Target, the DASH complex subunit Hsk3 like-domain-containing protein from Agaricomycetes incertae sedis: MQAQPTNATQAKDRHYMQLSHSLGRLSNAIGRTAGLCELLKVDLDSMRTLAASHAAQFMTVATELNPDPEPDEAEE

Starting design, an 89-residue minibinder: SLEKLEKFIERLEEDNEELIEIQEEFQRLEEEGEENLRRYLSGEISPEEYLEKILEFIREIAQISIDLRELVKEILENTEKDIKEIAED

Predicted complex (target, then binder):
């Protein structure tokens, strides 16, 4: 089966237009990925801070429930 | 070729959807932490319940951080592979 000779030039032009559209899609997708990575980096930094804060709260609450086992803790 | 470029684009779009899901989970965890603190301060949950919520929250942070690291590694490996395939065409 031979190529369609009259369509060969139009097939090349259509390929270039499809390539141009695909490169635009690629640029957009990469830009979205870069933006999401920046947001996630900020979110990770925030989560490190939140984890430290919750660990401090954990120790505070745990101490109130089970005070330092000094002898004076039983004095109430 | 154009087919390899289109497959690369589709994979990037899928990766972006997974990144969005992780971002949404970060937001959900932040809201959960704020709600648990509020409930503790109002007396809605006991100190013991709040301690359990804190431990669960920290574990979820660790898990989502691991999931994000693995996703980023996968994205980078697949992107490098896809770019090499496109360049060879």
């Amino acid at each position: 089966m031979q190529a369609q000779p009259t369509n060969a030039t139009q097939a090349k032009d259509r390929h270039y237009m499809q390539l141009s559209h695909s490169l635009g899609r690629l640029s957009n997708a990469i830009g979205r990925t870069a933006g999401l990575c920046e947001l996630l980096k900020v979110d990770l930094d925030s989560m490190r801070t939140l984890a430290a804060s919750h660990a401090a709260q954990f120790m505070t609450v745990a101490t109130e429930l089970n005070p330092d086992p000094e002898p004076d803790e039983a004095e109430e | 070729s154009l087919e390899k470029l289109e497959k690369f684009i589709e994979r990037l779009e899928e990766d972006n959807e997974e990144l969005i899901e992780i971002q949404e989970e970060f937001q959900r965890l932040e809201e959960e932490g704020e709600e648990n603190l509020r409930r503790y301060l109002s007396g809605e949950i006991s100190p013991e319940e709040y301690l359990e919520k804190i431990l669960e929250f920290i574990r979820e942070i660790a898990q989502i951080s691991i999931d994000l690291r693995e996703l980023v590694k996968e994205i980078l490996e697949n992107t490098e592979k896809d770019i090499k395939e496109i360049a060879e065409d």

The site is a long helical stretch of the target, from about Gln18 to Leu65. The binder's first helix runs along it, meeting the target's Arg25, Arg32 and Thr33 among a series of leucines. The second helix doubles back past the target's Leu65, Val61, Phe58, His54 and Met47. Every structure and binding outcome here comes from computation rather than experiment.

Each variant makes one or more replacements in the binder and is compared with the baseline, the best design so far.

Q: Binder Glu17, in the first helix, forms a salt bridge with target Arg32. What is the expected affinity change for E17A?

A: None to speak of. Alanine makes no lasting contact, and the bridge from binder Glu13 to target Arg25 also disappears. These bridges may contribute little, or new packing against target Leu40 and Ala55 may compensate. The baseline stays.

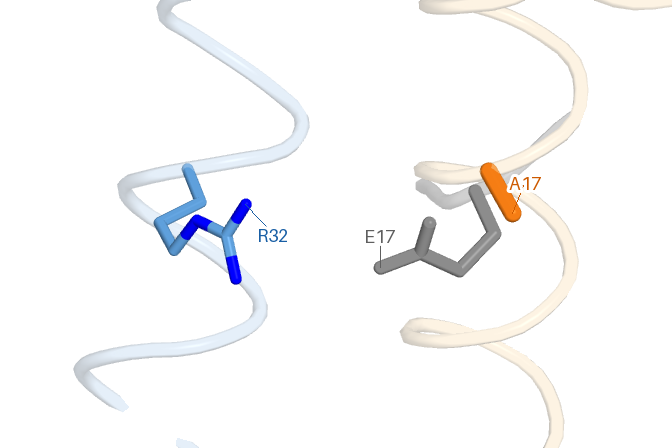
E17A beside target Arg32, with the old side chain in gray, the new one in orange and target residues in blue. Throughout, dashed lines are the polar contacts of just the one model drawn; the text follows the consensus of the predictions, so the two can differ.

Q: Binder Pro47, in the second helix, rests against target Leu65. If P47L were made, would it lose grip on the target?

A: Yes, its predicted grip would loosen. The complex cannot be modelled reliably, so contacts offer no explanation. Proline often suits the start of a helix, and that may be its role here.

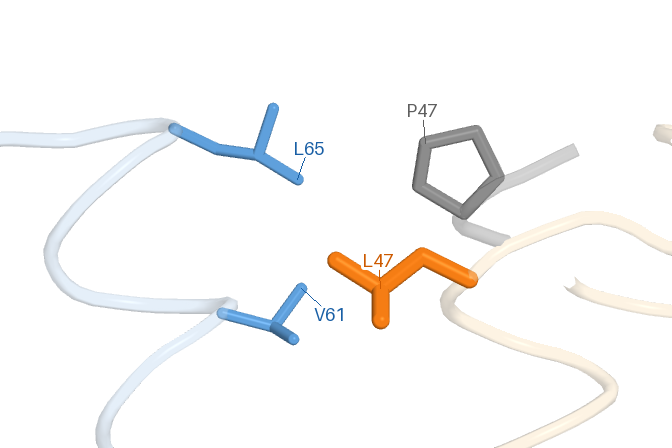
P47L with target Val61 and Leu65.

Q: At the binder's N-terminal tip, Leu2 touches target Gln18 and Leu19. How does binding shift, if at all, with L2F?

A: Predicted binding doesn't shift appreciably. Phenylalanine keeps those partners and reaches target His15, which suggests that extra contact at this edge is worth little. The leucine stays.

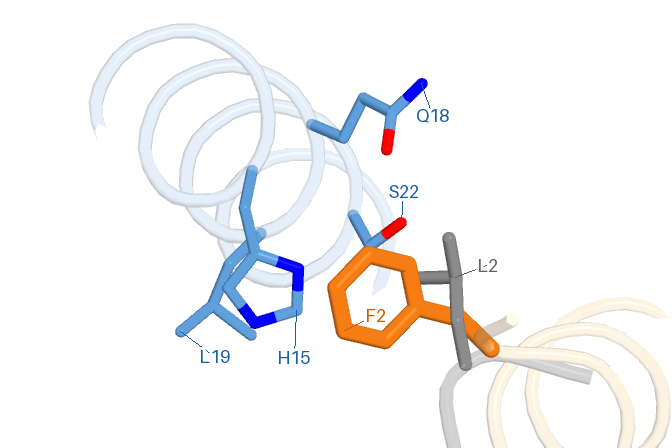
L2F with target His15, Gln18, Leu19 and Ser22.

Q: Binder Ile58, in the second helix, only grazes target Ala55. Does I58F strengthen or weaken the complex?

A: It strengthens the modelled complex and joins the baseline. The ring lies against target Ala51, His54 and Ala55. Small alanines leave a hollow on a helix's surface, and phenylalanine probably fills space there that isoleucine cannot reach.

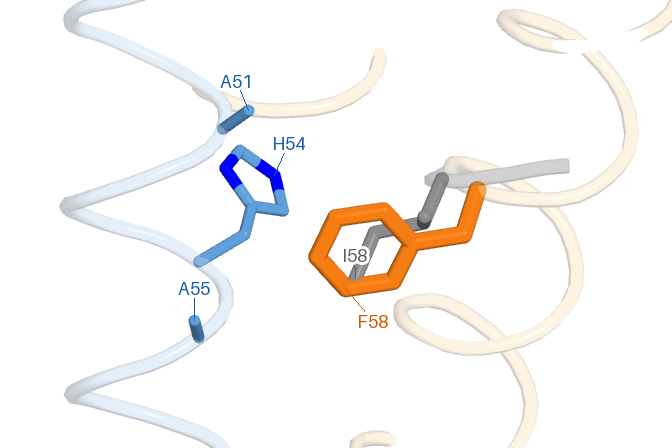
I58F with target Ala51, His54 and Ala55.

Q: Binder Glu13 pairs with target Arg25, binder Ile20 touches target Leu36, and binder Phe57 covers target Met47, Leu50, Ala51 and His54. What affinity change is expected for E13L+I20V+F57M?

A: A large decrease, with no trustworthy model of the complex. Losing the broad aromatic contact is a plausible cause, but it cannot be separated from the other replacements.

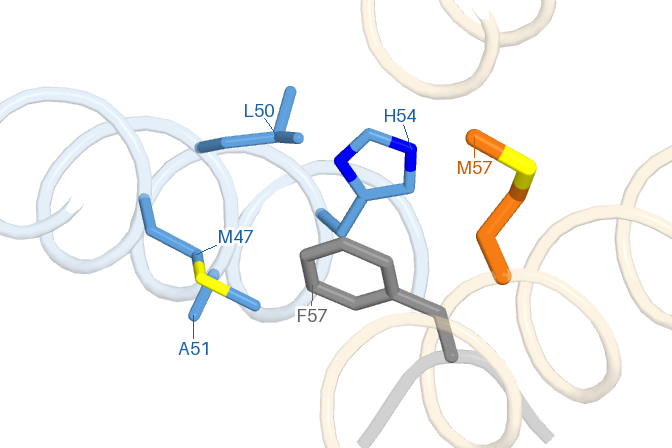
F57M with target Met47, Leu50, Ala51 and His54.

Q: Binder Asn16, in the first helix, hydrogen bonds to the target's Thr33 and Ala29 backbone, and sits against its Leu36. Would N16Y lose grip?

A: Yes, the computed grip loosens. Tyrosine lies against target Arg32, Thr33 and Leu36 but makes neither hydrogen bond. Added bulk seems a poor trade for a short, well-placed amide.

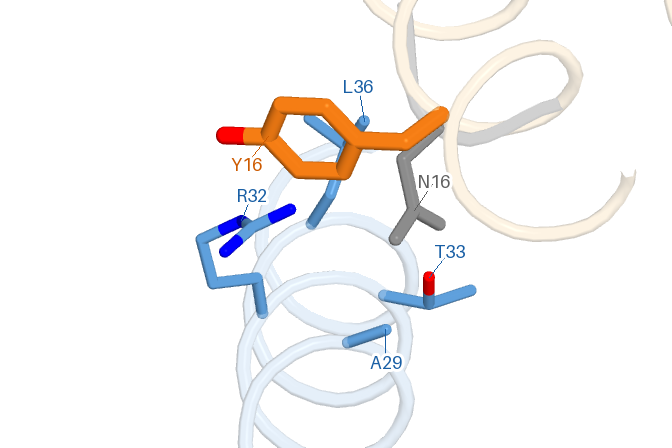
N16Y with target Ala29, Arg32, Thr33 and Leu36.

Q: One turn along, binder Leu19 nestles against target Leu36 and Leu40. Can you tell me how binding shifts with L19Q?

A: It shifts sharply downward in the prediction. Glutamine retains target Leu36 but loses Leu40. The likely cost is placing a polar amide among leucines, whose side chains cannot replace its hydrogen bonds to water.

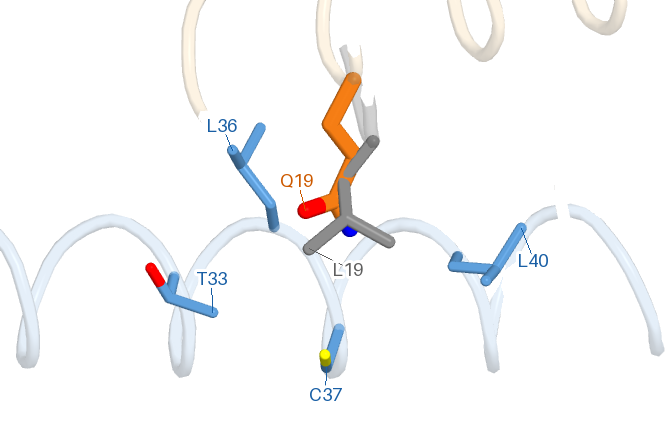
L19Q with target Thr33, Leu36, Cys37 and Leu40.

Q: Binder Leu12, in the first helix, fits against target Ala29 and Ile30. Does L12F strengthen or weaken the complex?

A: It greatly weakens the predicted complex. Phenylalanine keeps those contacts and adds target Thr33, but binder Leu19 comes away from target Leu36 and Leu40. The ring may act as a wedge in a spot that leucine already fills.

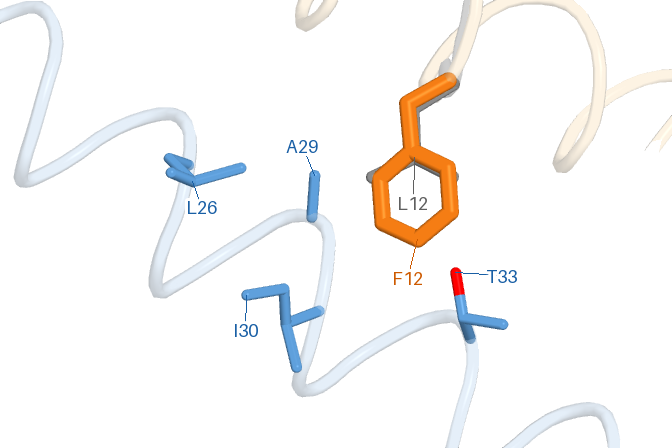
L12F with target Leu26, Ala29, Ile30 and Thr33.

Q: Binder Tyr50, early in the second helix, leans on target Val61. What is the expected affinity change for Y50Q?

A: An increase, so Y50Q joins I58F in the baseline. Glutamine still touches target Val61, while the binder gains packing at target Leu39 and Met47 and loses some elsewhere. A slimmer polar side chain may suit this position, though the contacts give no clear reason.

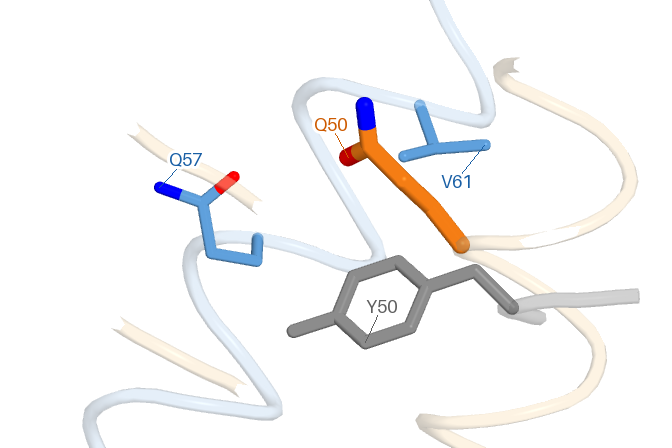
Y50Q with target Gln57 and Val61.

Q: Binder Glu10, in the first helix, just brushes target Arg25. If E10D were made, would its grip loosen?

A: No, the predicted grip stays about the same, and the baseline is unchanged. Aspartate forms a salt bridge with target Arg25, but competition from water probably leaves little net benefit.

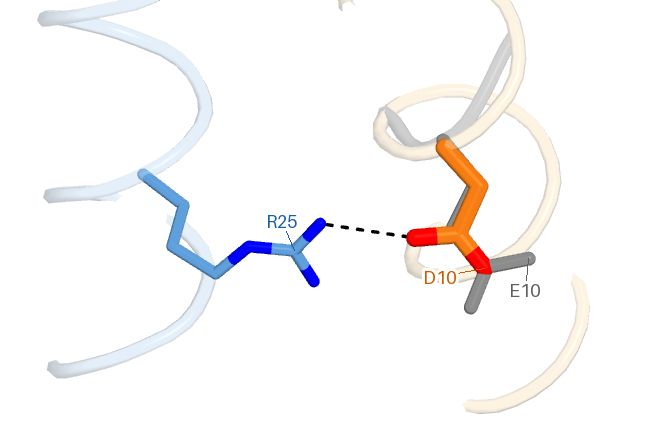
E10D with target Arg25.

Q: Binder Leu5 skims target Leu19, Ser22, Leu23 and Leu26, binder Glu34 grazes target Leu50, and binder Ser65 has no consistent partner. How does binding shift, if at all, with L5I+E34I+S65L?

A: Computed binding shifts downward. Binder Ile5 settles against target Ser22, while binder Ile34 and Leu65 hardly reach target Leu50 and Leu44, respectively. The added hydrophobic surface appears to find little to cover, although no single replacement can be blamed.

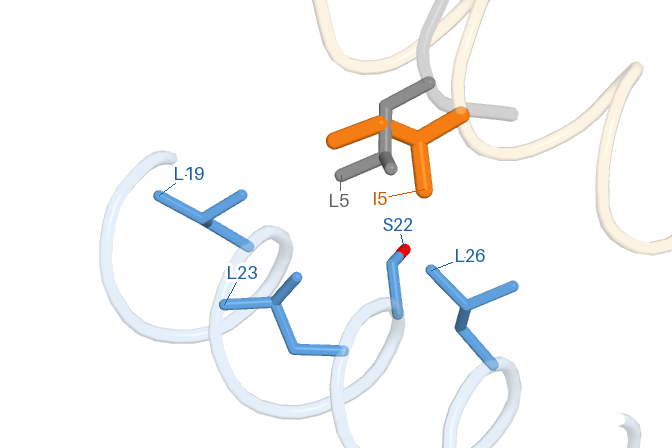
L5I with target Leu19, Ser22, Leu23 and Leu26.

Q: Near the binder's loosely engaged Leu5, its Phe8 touches target Leu26, while binder Ile54 sits among target His54, Gln57 and Phe58. Does L5V+F8M+I54N strengthen or weaken the complex?

A: It weakens it severely in the prediction, and no dependable bound arrangement emerges. Making binder position 54 polar could spoil its packing, but the other replacements may contribute too.

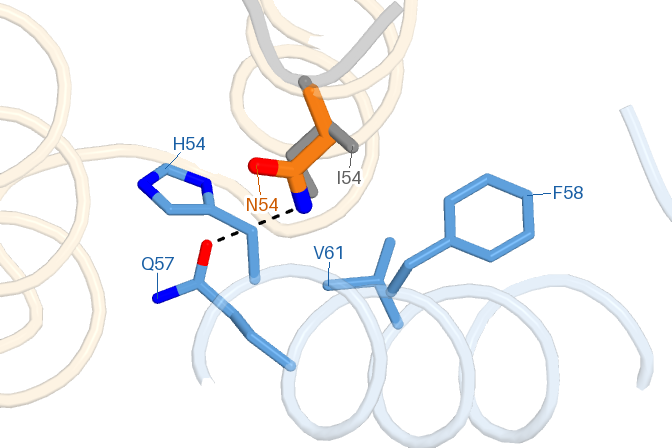
I54N with target His54, Gln57, Phe58 and Val61.

Q: Binder Glu10 still makes only glancing contact with target Arg25. What affinity change is expected for E10T?

A: Essentially none, so the glutamate stays. Threonine hydrogen bonds to target Arg25, and the result suggests that a negative charge is dispensable at this position.

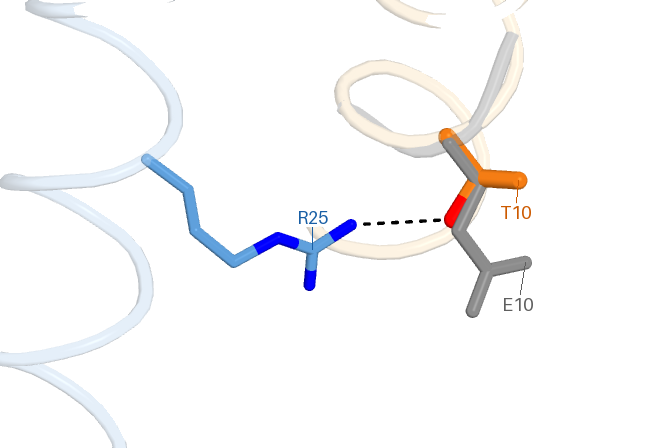
E10T with target Arg25.

Q: Binder Asn16 has hydrogen bonds to target Thr33 and the backbone of target Ala29. Would an N16D variant lose grip?

A: Yes, its modelled grip would loosen. Aspartate keeps the bond to target Thr33 and the contact with Leu36, but loses the backbone bond. Asparagine can donate a hydrogen bond to a backbone carbonyl, while charged aspartate cannot. Tyrosine loses this bond too, pointing to it as a likely reason asparagine is preferred.

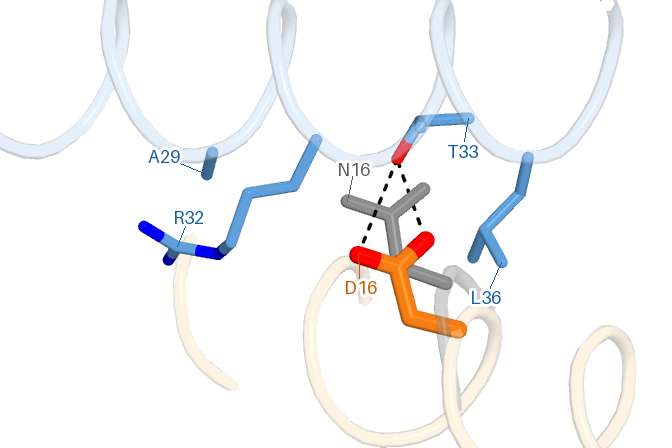
N16D with target Ala29, Arg32, Thr33 and Leu36.

Q: Binder Ile54, in the second helix, tucks against target His54, Gln57 and Phe58. Which way, if any, does binding shift with I54Y?

A: Predicted binding drops steeply. Tyrosine keeps target His54 and Phe58 but loses Gln57, and the binder's own Phe58 parts from target Ala55. The ring is probably too large for this space and disturbs its neighbours.

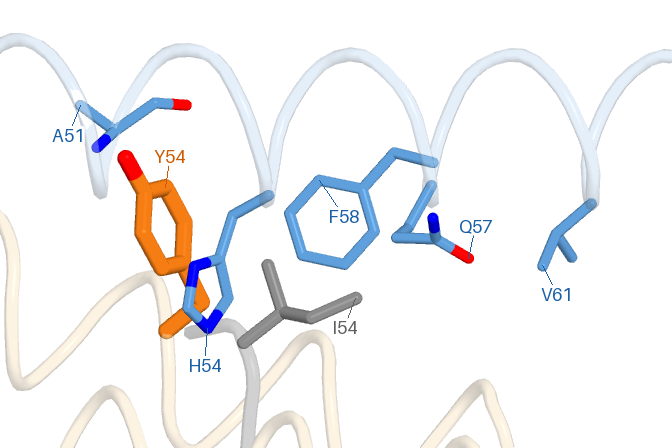
I54Y with target Ala51, His54, Gln57, Phe58 and Val61.

Q: In the current baseline, binder Leu2 touches target Leu19. Does L2V strengthen or weaken the complex?

A: It does neither in the model and is not kept. Valine touches target Gln18 instead. With larger and smaller side chains faring alike, this tip seems tolerant.

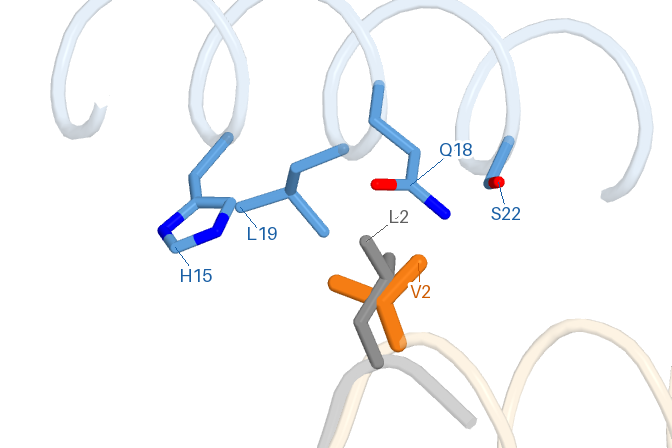
L2V with target His15, Gln18, Leu19 and Ser22.

Q: Binder Gln50 lies against target Val61. What is the expected affinity change for Q50I?

A: A decrease. Isoleucine also touches target Val61, but the binder loses packing at target Leu39 and Met47. Since tyrosine, glutamine and isoleucine all reach that valine, glutamine's advantage presumably lies elsewhere, perhaps in its flexibility or its amide.

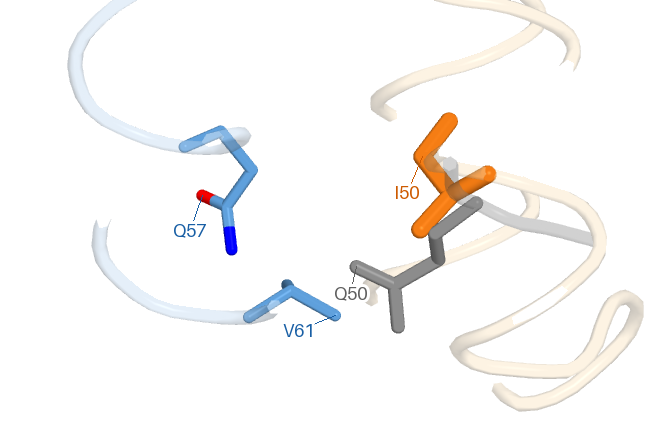
Q50I with target Gln57 and Val61.

Q: Binder Gln23 touches target Leu39 and Leu40 and hydrogen bonds to target Asp43. Binder Leu37 meets target Ser53 and His54, and binder Ile61 meets target Met47. Would Q23H+L37I+I61L lose grip?

A: No, its predicted grip would tighten, and it becomes the baseline. Binder His23 keeps target Leu39 and the bond to Asp43, binder Ile37 adds target Gln57, and binder Leu61 stays on target Met47. Binder Asn36 also gains a hydrogen bond to target His54. These modest changes of shape may refine the fit, but the credit belongs to the set.

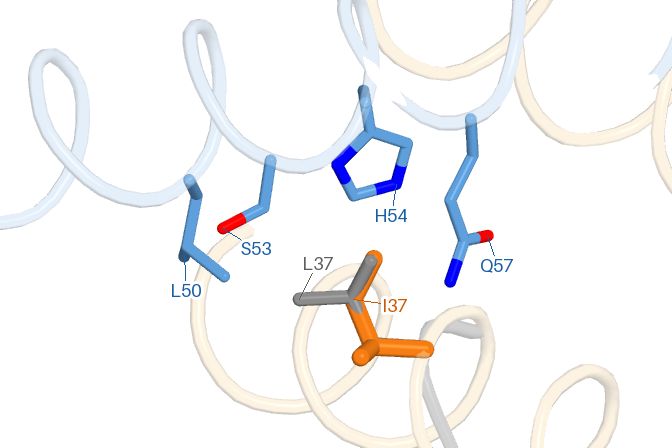
L37I with target Leu50, Ser53, His54 and Gln57.

Q: In this new baseline, binder Glu10 remains at the fringe of target Arg25. How does binding shift, if at all, with E10N?

A: Computed binding doesn't shift appreciably, and the replacement is dropped. Asparagine hydrogen bonds to target Arg25, but as with aspartate and threonine, the new contact seems to add little.

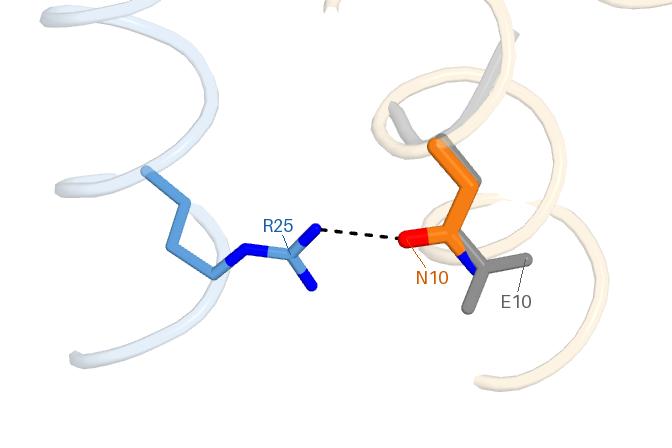
E10N with target Arg25.

The best design carries Q23H+L37I+Y50Q+I58F+I61L. It is predicted to bind far better than the starting design, and its interface is modelled with confidence.

Final sequence: SLEKLEKFIERLEEDNEELIEIHEEFQRLEEEGEENIRRYLSGEISPEEQLEKILEFFRELAQISIDLRELVKEILENTEKDIKEIAED

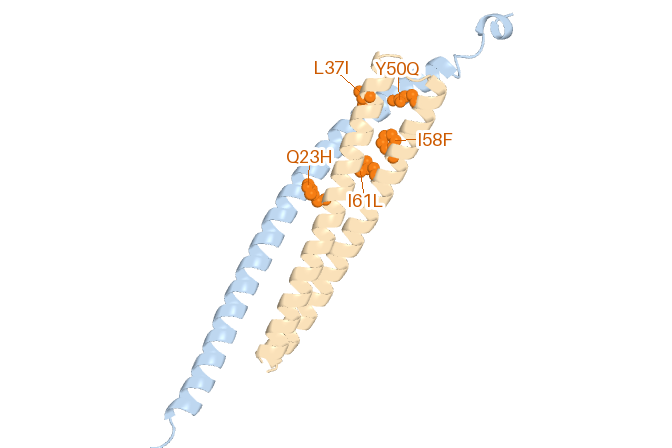
The whole final complex, with the target in pale blue, the binder in pale orange and side chains that differ from the start as orange spheres.

For this target, the predictions favor a long hydrophobic seam with each side chain sized to its spot. On the binder, that means leucine at 12 against target Ala29 and Ile30, leucine at 19 against target Leu36, and isoleucine at 54 against target His54, Gln57 and Phe58. An aromatic ring suits binder position 58, opposite the target's small Ala51 and Ala55.

They also favor particular amides on the binder: Asn16, which bonds to the target's backbone and Thr33, and Gln50, which bonds to target Gln57 in the final model. The binder's His23, Ile37 and Leu61 are favored together. Its Pro47 is worth keeping, as is probably Phe57, though that ring is only replaced alongside other residues.

Binder positions 2, 10 and 17 are indifferent to the replacements tried, and extra bonds to target Arg25 bring no predicted gain. On the binder, the predictions argue against bulky rings at 12, 16 and 54, a polar side chain at 19, isoleucine at 50, and giving up the backbone hydrogen bond made by Asn16.